Changing a minibinder against NadR, residue by residue

The target was the transcription repressor NadR from Erysipelothrix, possibly just one domain of it: MHGDVRRTQIITKLFDSEHAISANQFAKTFNVSRQIIVGDIALLRAQGHDIIATGKGYLINRIDENMKIYTLAMQHSHYDTQKELEIFIKHHAHVLDVTVEHPVYGSLTGQLDIRTYEDITLFMNQKPELLASLTNGIHLHRIAISKEHYPELMIDLKQHEFLYESN

The starting binder had 68 residues: SRDRQIRRVKRRIRRVRRKIRADEAELEWLKSSGAGSAAQIRMVEENLQKLYKERGDLLLEYVKLVNQ

Computed backbone of the complex, before any changes:
């Protein structure tokens, strides 16, 4: 597992957790040394993640605990993918995944873990074949965002016509 | 309960997906084989439009339930 992927999974697990996760627990989960996990936390902090070290392990700062996970139904062309992601990041959203309803394979979910404009650049530079292209651009995102930022995100998405509407 | 409602909507989405898959396969066969009249093809196309709308409505219902 590449270190960038491991660090993304560390921050996602910390965000989803209601309790501290120790370096030993992460080391066991990712089959790496405790020292590698300590280095990962240091790099994540250098990237601006507000990670608190406690006697029982690592936590996200309590301000981040005001985040809620929302599911959004989206529809847009492949060419709008970068703009969609930029709108999420502009409003301080963490884009967790994408889900499509494939006619043969059923629900397909891809992990995204996009939190920063740099994450968008890295994602788009891989020139991914997007799951939404399989379903005429219709897809779901799970996002983490504060209750305070969510209304402005929804206005922005609506103005760009990225929200899926049945009528 | 909310969890029960979510499970029900997911089941309905699966049923609609199966119907769509069946009708899309029938439409492809009718068009490619030459076996279908224009009226038969139109009837399948019209039913597919109803199913696509039902799927869209169910997806929005699902989103509403999970965001509560």
């Amino acid at each position: 597992m590449h270190g960038d992927v491991r660090r993304t999974q560390i921050i996602t697990k910390l965000f989803d957790s209601e309790h501290a996760i120790s370096a030993n627990q992460f080391a066991k989960t990712f089959n790496v040394s405790r020292q590698i996990i300590v280095g990962d936390i240091a790099l994540l902090r250098a990237q601006g993640h507000d990670i608190i070290a406690t006697g029982k392990g690592y936590l996200i700062n309590r301000i981040d605990e005001n985040m809620k996970i929302y599911t959004l139904a989206m529809q847009h062309s492949h060419y709008d993918t970068q703009k969609e992601l930029e709108i999420f990041i502009k409003h301080h959203a963490h884009v967790l995944d994408v889900t499509v309803e494939h006619p043969v394979y059923g629900s397909l979910t891809g992990q995204l873990d996009i939190r920063t404009y740099e994450d968008i650049t890295l994602f788009m530079n891989q020139k991914p074949e997007l799951l939404a292209s399989l379903t005429n651009g219709i897809h779901l995102h799970r996002i983490a965002i504060s209750k305070e930022h969510y209304p402005e995100l929804m206005i922005d998405l609506k103005q760009h016509e990225f929200l899926y509407e049945s009528n | 309960s909310r969890d029960r409602q979510i499970r029900r909507v997911k089941r309905r989405i699966r049923r609609v997906r199966r119907k769509i898959r069946a009708d899309e396969a029938e439409l492809e066969w009718l068009k490619s084989s030459g076996a279908g009249s224009a009226a038969q093809i139109r009837m399948v196309e019209e039913n597919l439009q109803k199913l696509y709308k039902e799927r869209g409505d169910l997806l929005l219902e699902y989103v509403k339930l999970v965001n509560q």

The target site comprised strand residues, including T71, A73, E101 and L140, loop residues, including P103, T135 and Y164, and the helical L134. Every structure and outcome here was computed rather than measured, and real binding may differ.

At first, the binder could not be placed reliably on the target. Each design was made from the best design so far and compared with it, and only improvements were carried forward. All replacements were in the binder.

With G56I, the binder appeared in the prediction to bind less tightly. The replacement added a branched, hydrophobic side chain to helix 2, but neither version had a dependable position on the target, so no contacts could explain the result. G56 stayed.

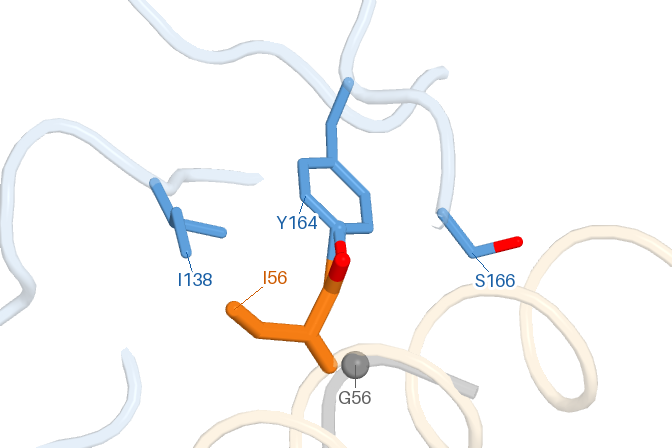
G56I near target I138, Y164 and S166, with the old side chain in gray, the new one in orange and target residues in blue. Only one of the repeated predictions is pictured each time, with dashes for its possible hydrogen bonds; the description keeps to bonds found in a majority of the models.

Change: I13R + K64E. Predicted effect on the binder's hold: tighter. The binder now had a defined position, with R13 in helix 1 forming a salt bridge to target E101. E64 in helix 2 made no lasting contact. The charge pair was a plausible contributor, though the replacements were not tested separately. Both were kept.

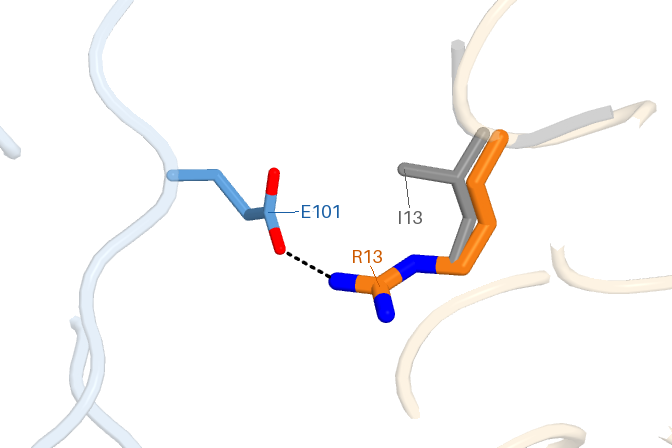
I13R beside target E101.

The R55L variant gained predicted affinity and became the best design so far. In helix 2, the arginine had made no stable contact, whereas leucine rested against target E101, whose side chain has a nonpolar stem beneath its charge. Binder R13 gained a hydrogen bond to target S107, and binder R17 and I20 met target E101 and P103, respectively. Binder L59 left target A73 and Y164, suggesting that the helices had resettled.

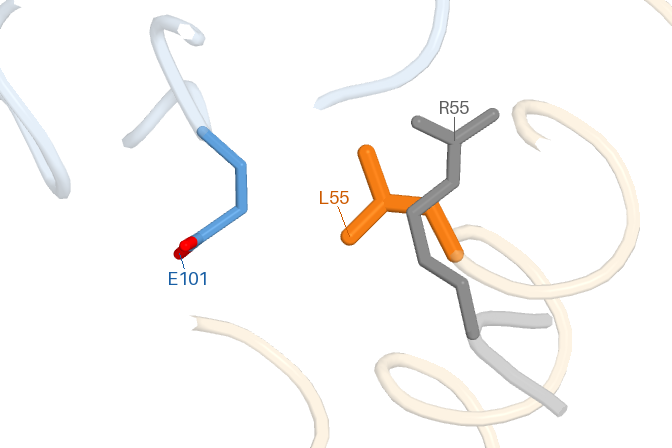
R55L beside target E101.

With R17L + K53D + L60E, the binder was predicted to bind far less tightly. In helix 1, L17 still touched target E101 and P103 but lacked arginine's salt bridge to E101 and its contact with G106. In helix 2, D53 retained a backbone hydrogen bond to target Y164, while E60 stayed against that ring and added a hydrogen bond to S166. The lost bridge and the new acids were all possible causes, and the set was dropped.

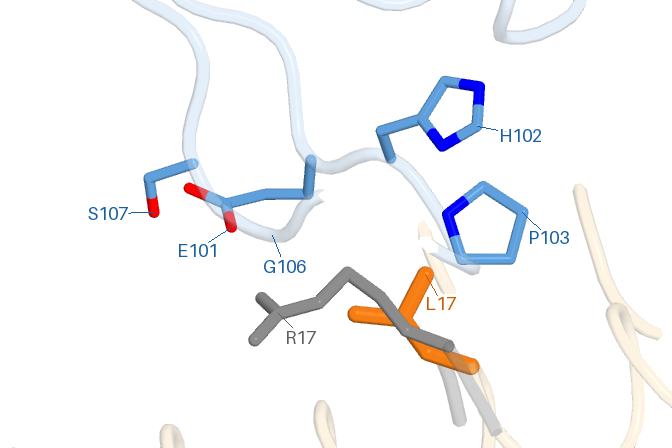
R17L with target E101, H102, P103, G106 and S107.

Change: K53E. Modelled effect on the binder's hold: much looser. The backbone hydrogen bond from position 53 to target Y164 disappeared, and neighboring binder Y52 lost target T135 and N136. Glutamate has the same backbone as lysine, so the effect was presumably indirect, perhaps arising from a negative charge near target E165. K53 remained.

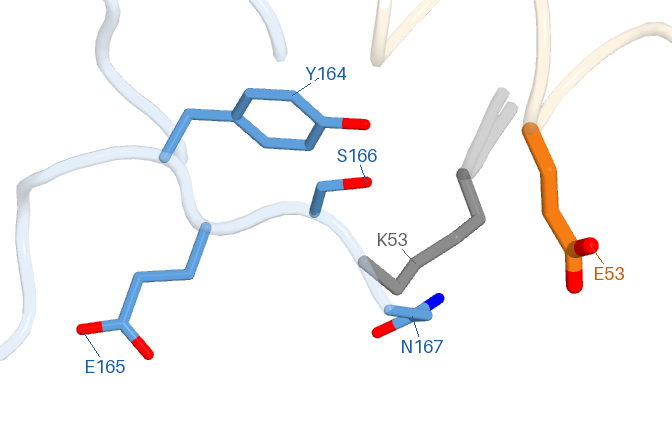
K53E with target Y164, E165, S166 and N167.

The R17E + Y52F variant lost much of its predicted affinity and could no longer be positioned reliably. R17 had paired with target E101, which a glutamate would be expected to repel. Y52 had lain against target T135 and N136, polar neighbors that might suit its hydroxyl, absent in phenylalanine. Either replacement could have mattered, and neither was kept.

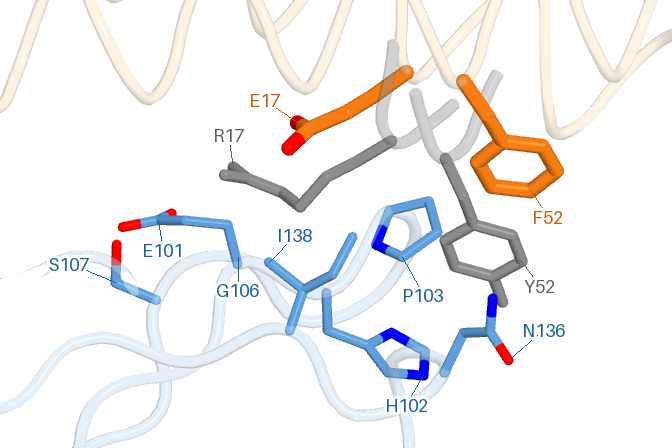
R17E + Y52F with target residues including E101, P103 and N136.

With V63A, the binder appeared to bind more tightly in the model. Valine in helix 2 had touched target T71, L72 and A73, while alanine reached only T71. However, binder L60 now met target A73, and binder Y62 met T71. The smaller side chain may have let the helix settle more comfortably against this strand. A63 was carried forward.

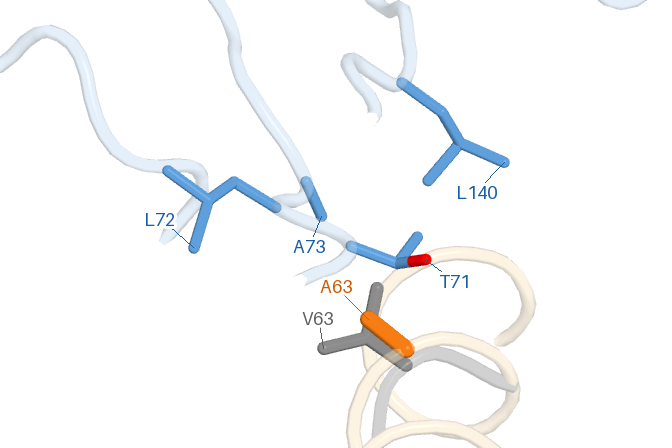
V63A with target T71, L72, A73 and L140.

Change: L60I. Predicted effect on the binder's hold: much looser. Isoleucine touched target A73 and Y164 just as leucine had, but binder D57, a helical turn away, lost its backbone hydrogen bond and packing with Y164. Isoleucine branches closer to the backbone, and that shape may have disturbed the fit nearby. L60 stayed.

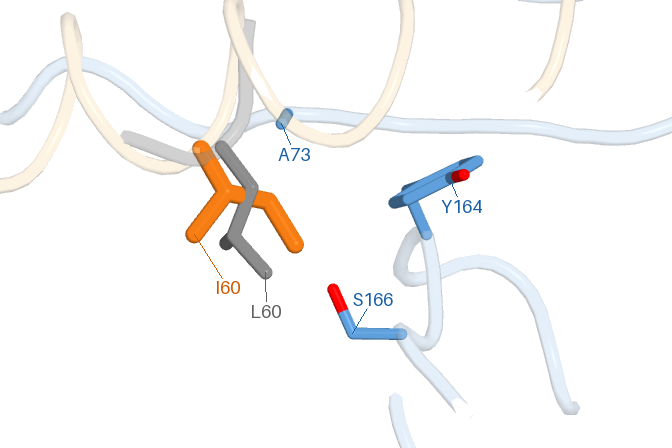
L60I with target A73, Y164 and S166.

The L55F variant lost predicted affinity. The ring retained leucine's contact with target E101 and also reached T135 and I138. In helix 1, though, R17 lost its hydrogen bond to target S107, I20 left target P103, and R21 traded contact with target V104 for a hydrogen bond to the P103 backbone. Extra bulk on one helix may have displaced the other, and leucine was retained.

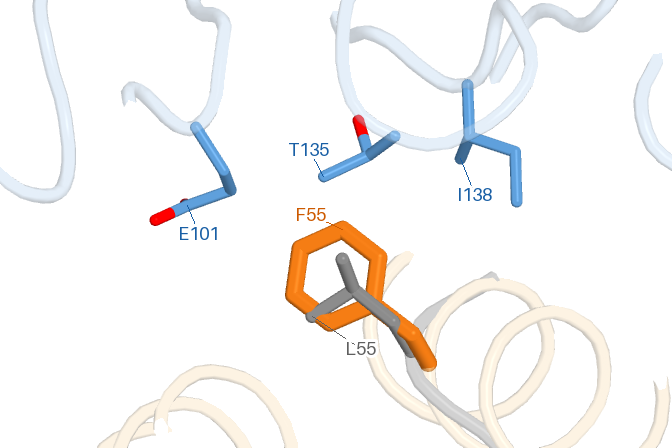
L55F with target E101, T135 and I138.

With R13S + R17H, the binder was predicted to bind far less tightly. Both arginines had formed salt bridges with target E101 and hydrogen bonds with S107. Serine merely touched E101, while histidine lay against H102 and P103 and hydrogen-bonded to the backbone of E101 and L134. Those bonds apparently could not make up for leaving E101 without either charged partner. The pair was discarded.

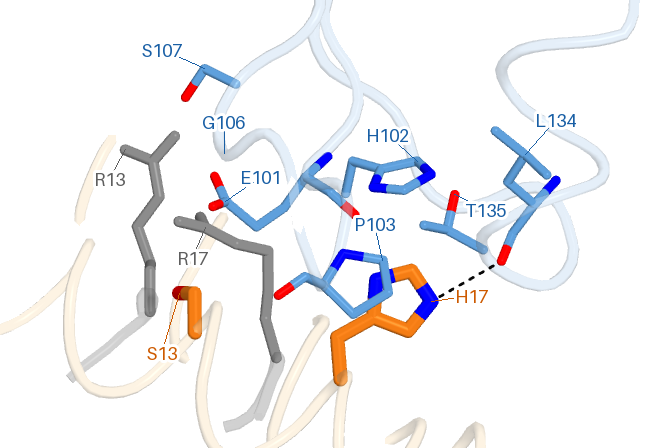
R13S + R17H with target residues including E101, H102, S107 and L134.

Change: D3E. Computed effect on the binder's hold: about the same. Near the start of helix 1, neither acid made a persistent contact with the target, so a slightly longer side chain had little to alter. D3 remained.

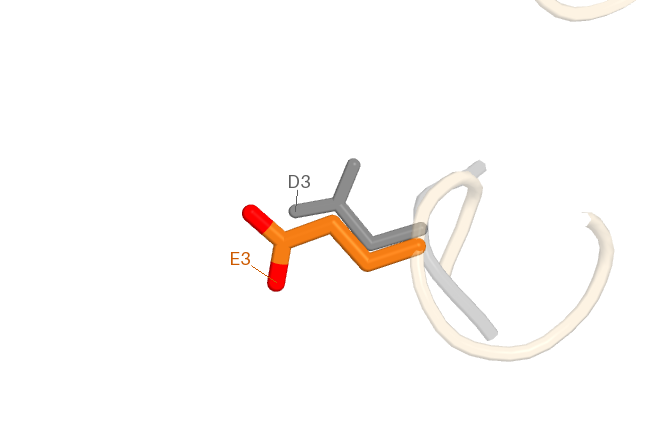
D3E, with no target residue close enough to be drawn.

The R17I variant lost predicted affinity and was set aside. Isoleucine still lay against target E101 and P103, but the salt bridge to E101, the hydrogen bond to S107 and the contact with G106 were gone. Binder I20 also left P103. A short hydrophobic group seemed to replace only the nonpolar part of arginine's role.

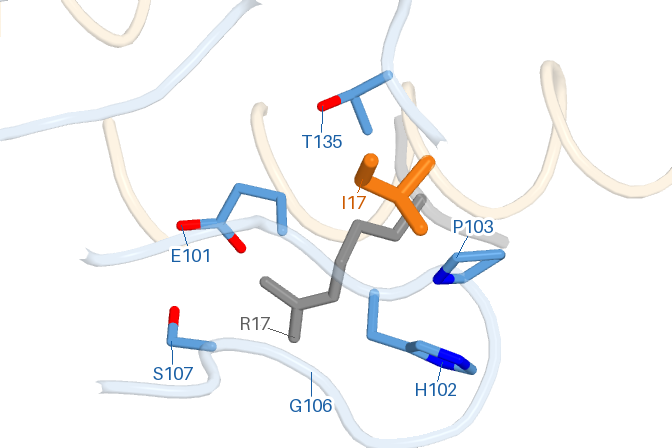
R17I with target residues including E101, P103, G106 and S107.

With N67R, the binder appeared to bind far less tightly in the prediction. At the end of helix 2, asparagine had nestled against target T71 and hydrogen-bonded to its backbone. Arginine only grazed target Y70 and Y150, and binder Y62 lost T71 too. A short polar side chain probably matched the distance to the strand backbone better. N67 stayed.

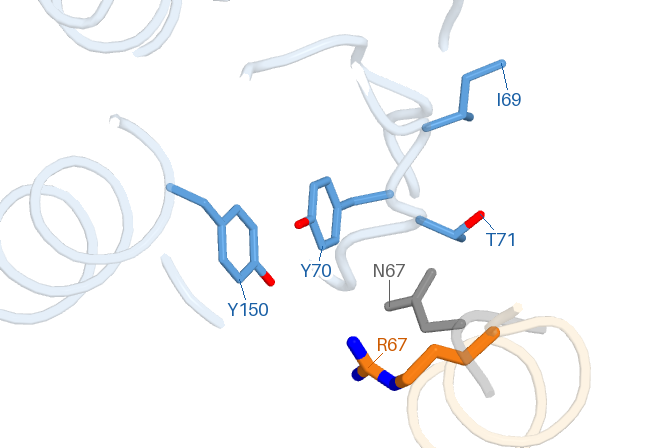
N67R with target I69, Y70, T71 and Y150.

Change: R13I + R21A + E24L. Predicted effect on the binder's hold: tighter. Restoring isoleucine at 13 exchanged the salt bridge to target E101 and hydrogen bond to S107 for simple packing against E101. A21 kept target P103 but released V104, and L24 rested on P103, which glutamate had only brushed. Binder R17 retained its bridge to E101, gained H102 and lost its bond to S107.

A more hydrophobic helix face plausibly suited the proline ring, although no replacement could be credited individually. The arginine at 13 had proved dispensable in this combination, and all three replacements were carried forward.

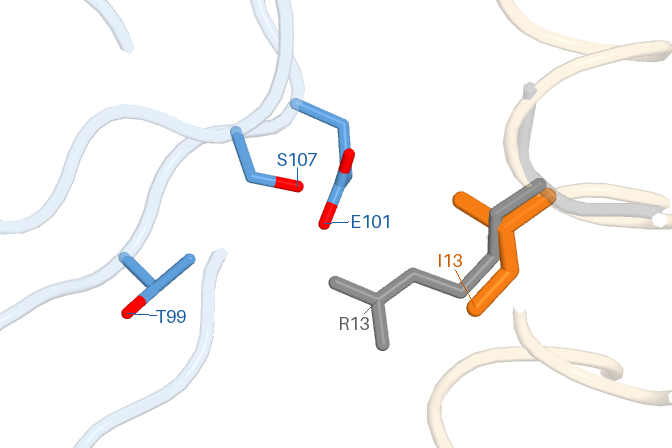
R13I with target T99, E101 and S107.

The R17Q variant lost predicted affinity. Glutamine stayed against target E101, H102 and P103 and hydrogen-bonded to the backbone of the first two, but it gave up the salt bridge and the G106 contact. Binder L24 also left P103. Neutral hydrogen bonds seemed a poor substitute for arginine's charge and reach, so R17 remained.

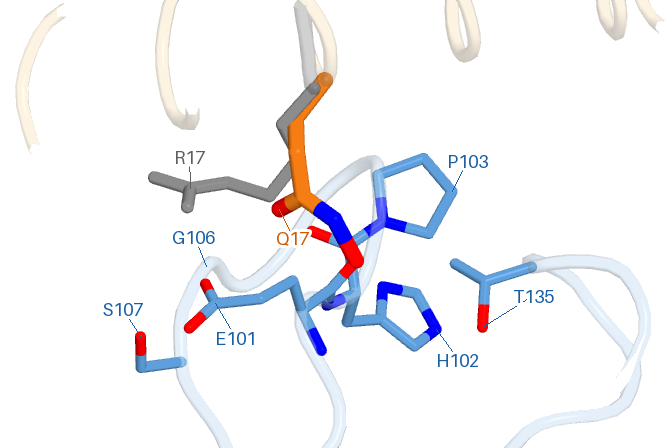
R17Q with target E101, H102, P103 and G106.

With K53R + D57E + N67S, the binder was predicted to bind far less tightly. R53 kept the backbone hydrogen bond to target Y164. E57 preserved aspartate's hydrogen bonds to Y164 and S166 and added packing against S166. S67 still bonded to the target T71 backbone but lost asparagine's contact with Y70. These modest differences did not explain so large a decline, and the set was dropped.

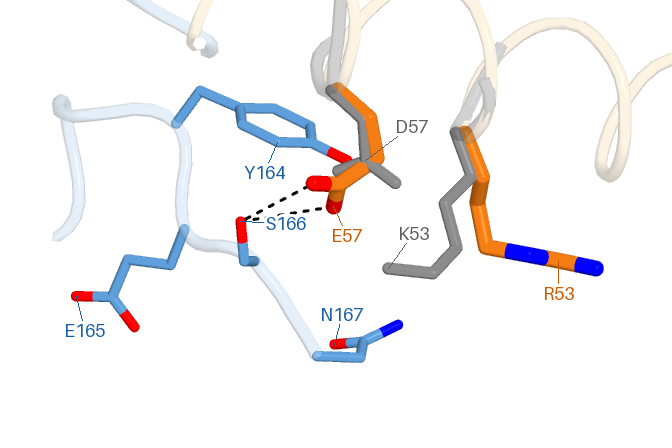
K53R + D57E with target Y164, E165, S166 and N167.

Change: R17L. Modelled effect on the binder's hold: looser. Now tested alone, leucine touched target E101, H102 and P103 but neither reached G106 nor formed a salt bridge. Binder L55 and L59 lost E101, and binder L24 moved from target P103 to L134. This suggested that arginine also helped position the surrounding interface, and it was retained.

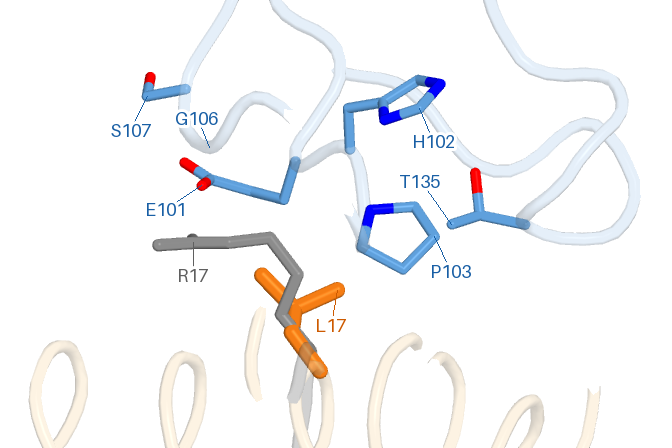
R17L with target residues including E101, H102, P103 and G106.

The K53L + Y62L variant lost predicted affinity. L53 maintained the backbone hydrogen bond to target Y164, but L62 scarcely reached target L140, where the tyrosine had rested. Binder D57 lost its hydrogen bond to target S166, and binder V66 left target T71. The shorter reach at 62 or the missing charge at 53 could have been responsible. Neither replacement was kept.

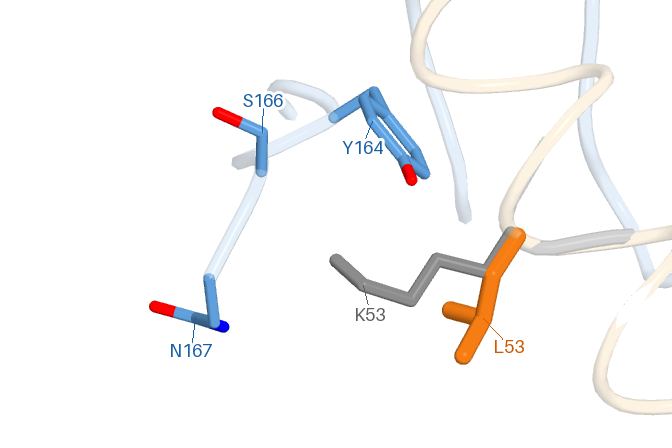
K53L with target Y164, S166 and N167.

The best design overall was the one produced by R13I + R21A + E24L. It had a confidently modelled interface and far better predicted binding than the start, from which it differed by R21A + E24L + R55L + V63A + K64E: SRDRQIRRVKRRIRRVRRKIAADLAELEWLKSSGAGSAAQIRMVEENLQKLYKELGDLLLEYAELVNQ

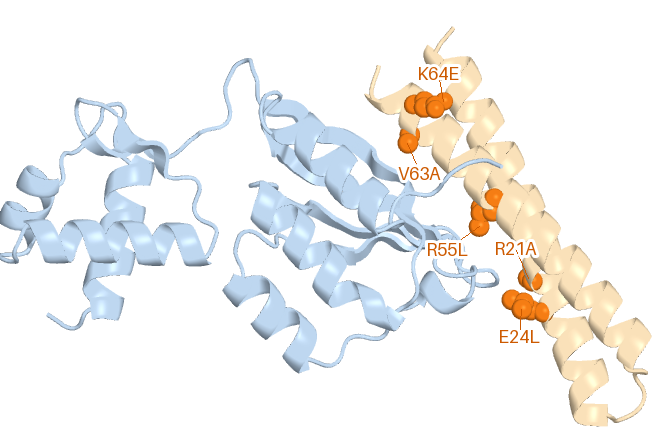
The final complex, with the target in pale blue, the binder in pale orange and side chains that differ from the start as orange spheres.

On helix 1, the predictions favored a long, positively charged R17 paired with target E101 and lying along H102, P103 and G106. Isoleucine, leucine and glutamine each did worse there. Nonpolar side chains surrounded it, with I13 against target E101 and I20, A21 and L24 against P103, although their individual contributions were not separated.

On helix 2, the predictions favored a close fit over added bulk: leucine at 55 against target E101 and T135, leucine at 60 against A73 and Y164, and a small alanine at 63 against T71. Binder K53 and D57 hydrogen-bonded to target Y164, and the short, polar N67 bonded to the T71 backbone. With less direct evidence, the interface also drew on binder Y52 against target T135 and N136, binder L59 and Y62 against L140, and binder V66 against T71.

The predictions argued against removing the arginine at 17, or placing glutamate at 53, phenylalanine at 55, isoleucine at 60 or arginine at 67. They favored side chains that fitted their own patch of NadR while leaving their neighbors' contacts largely intact.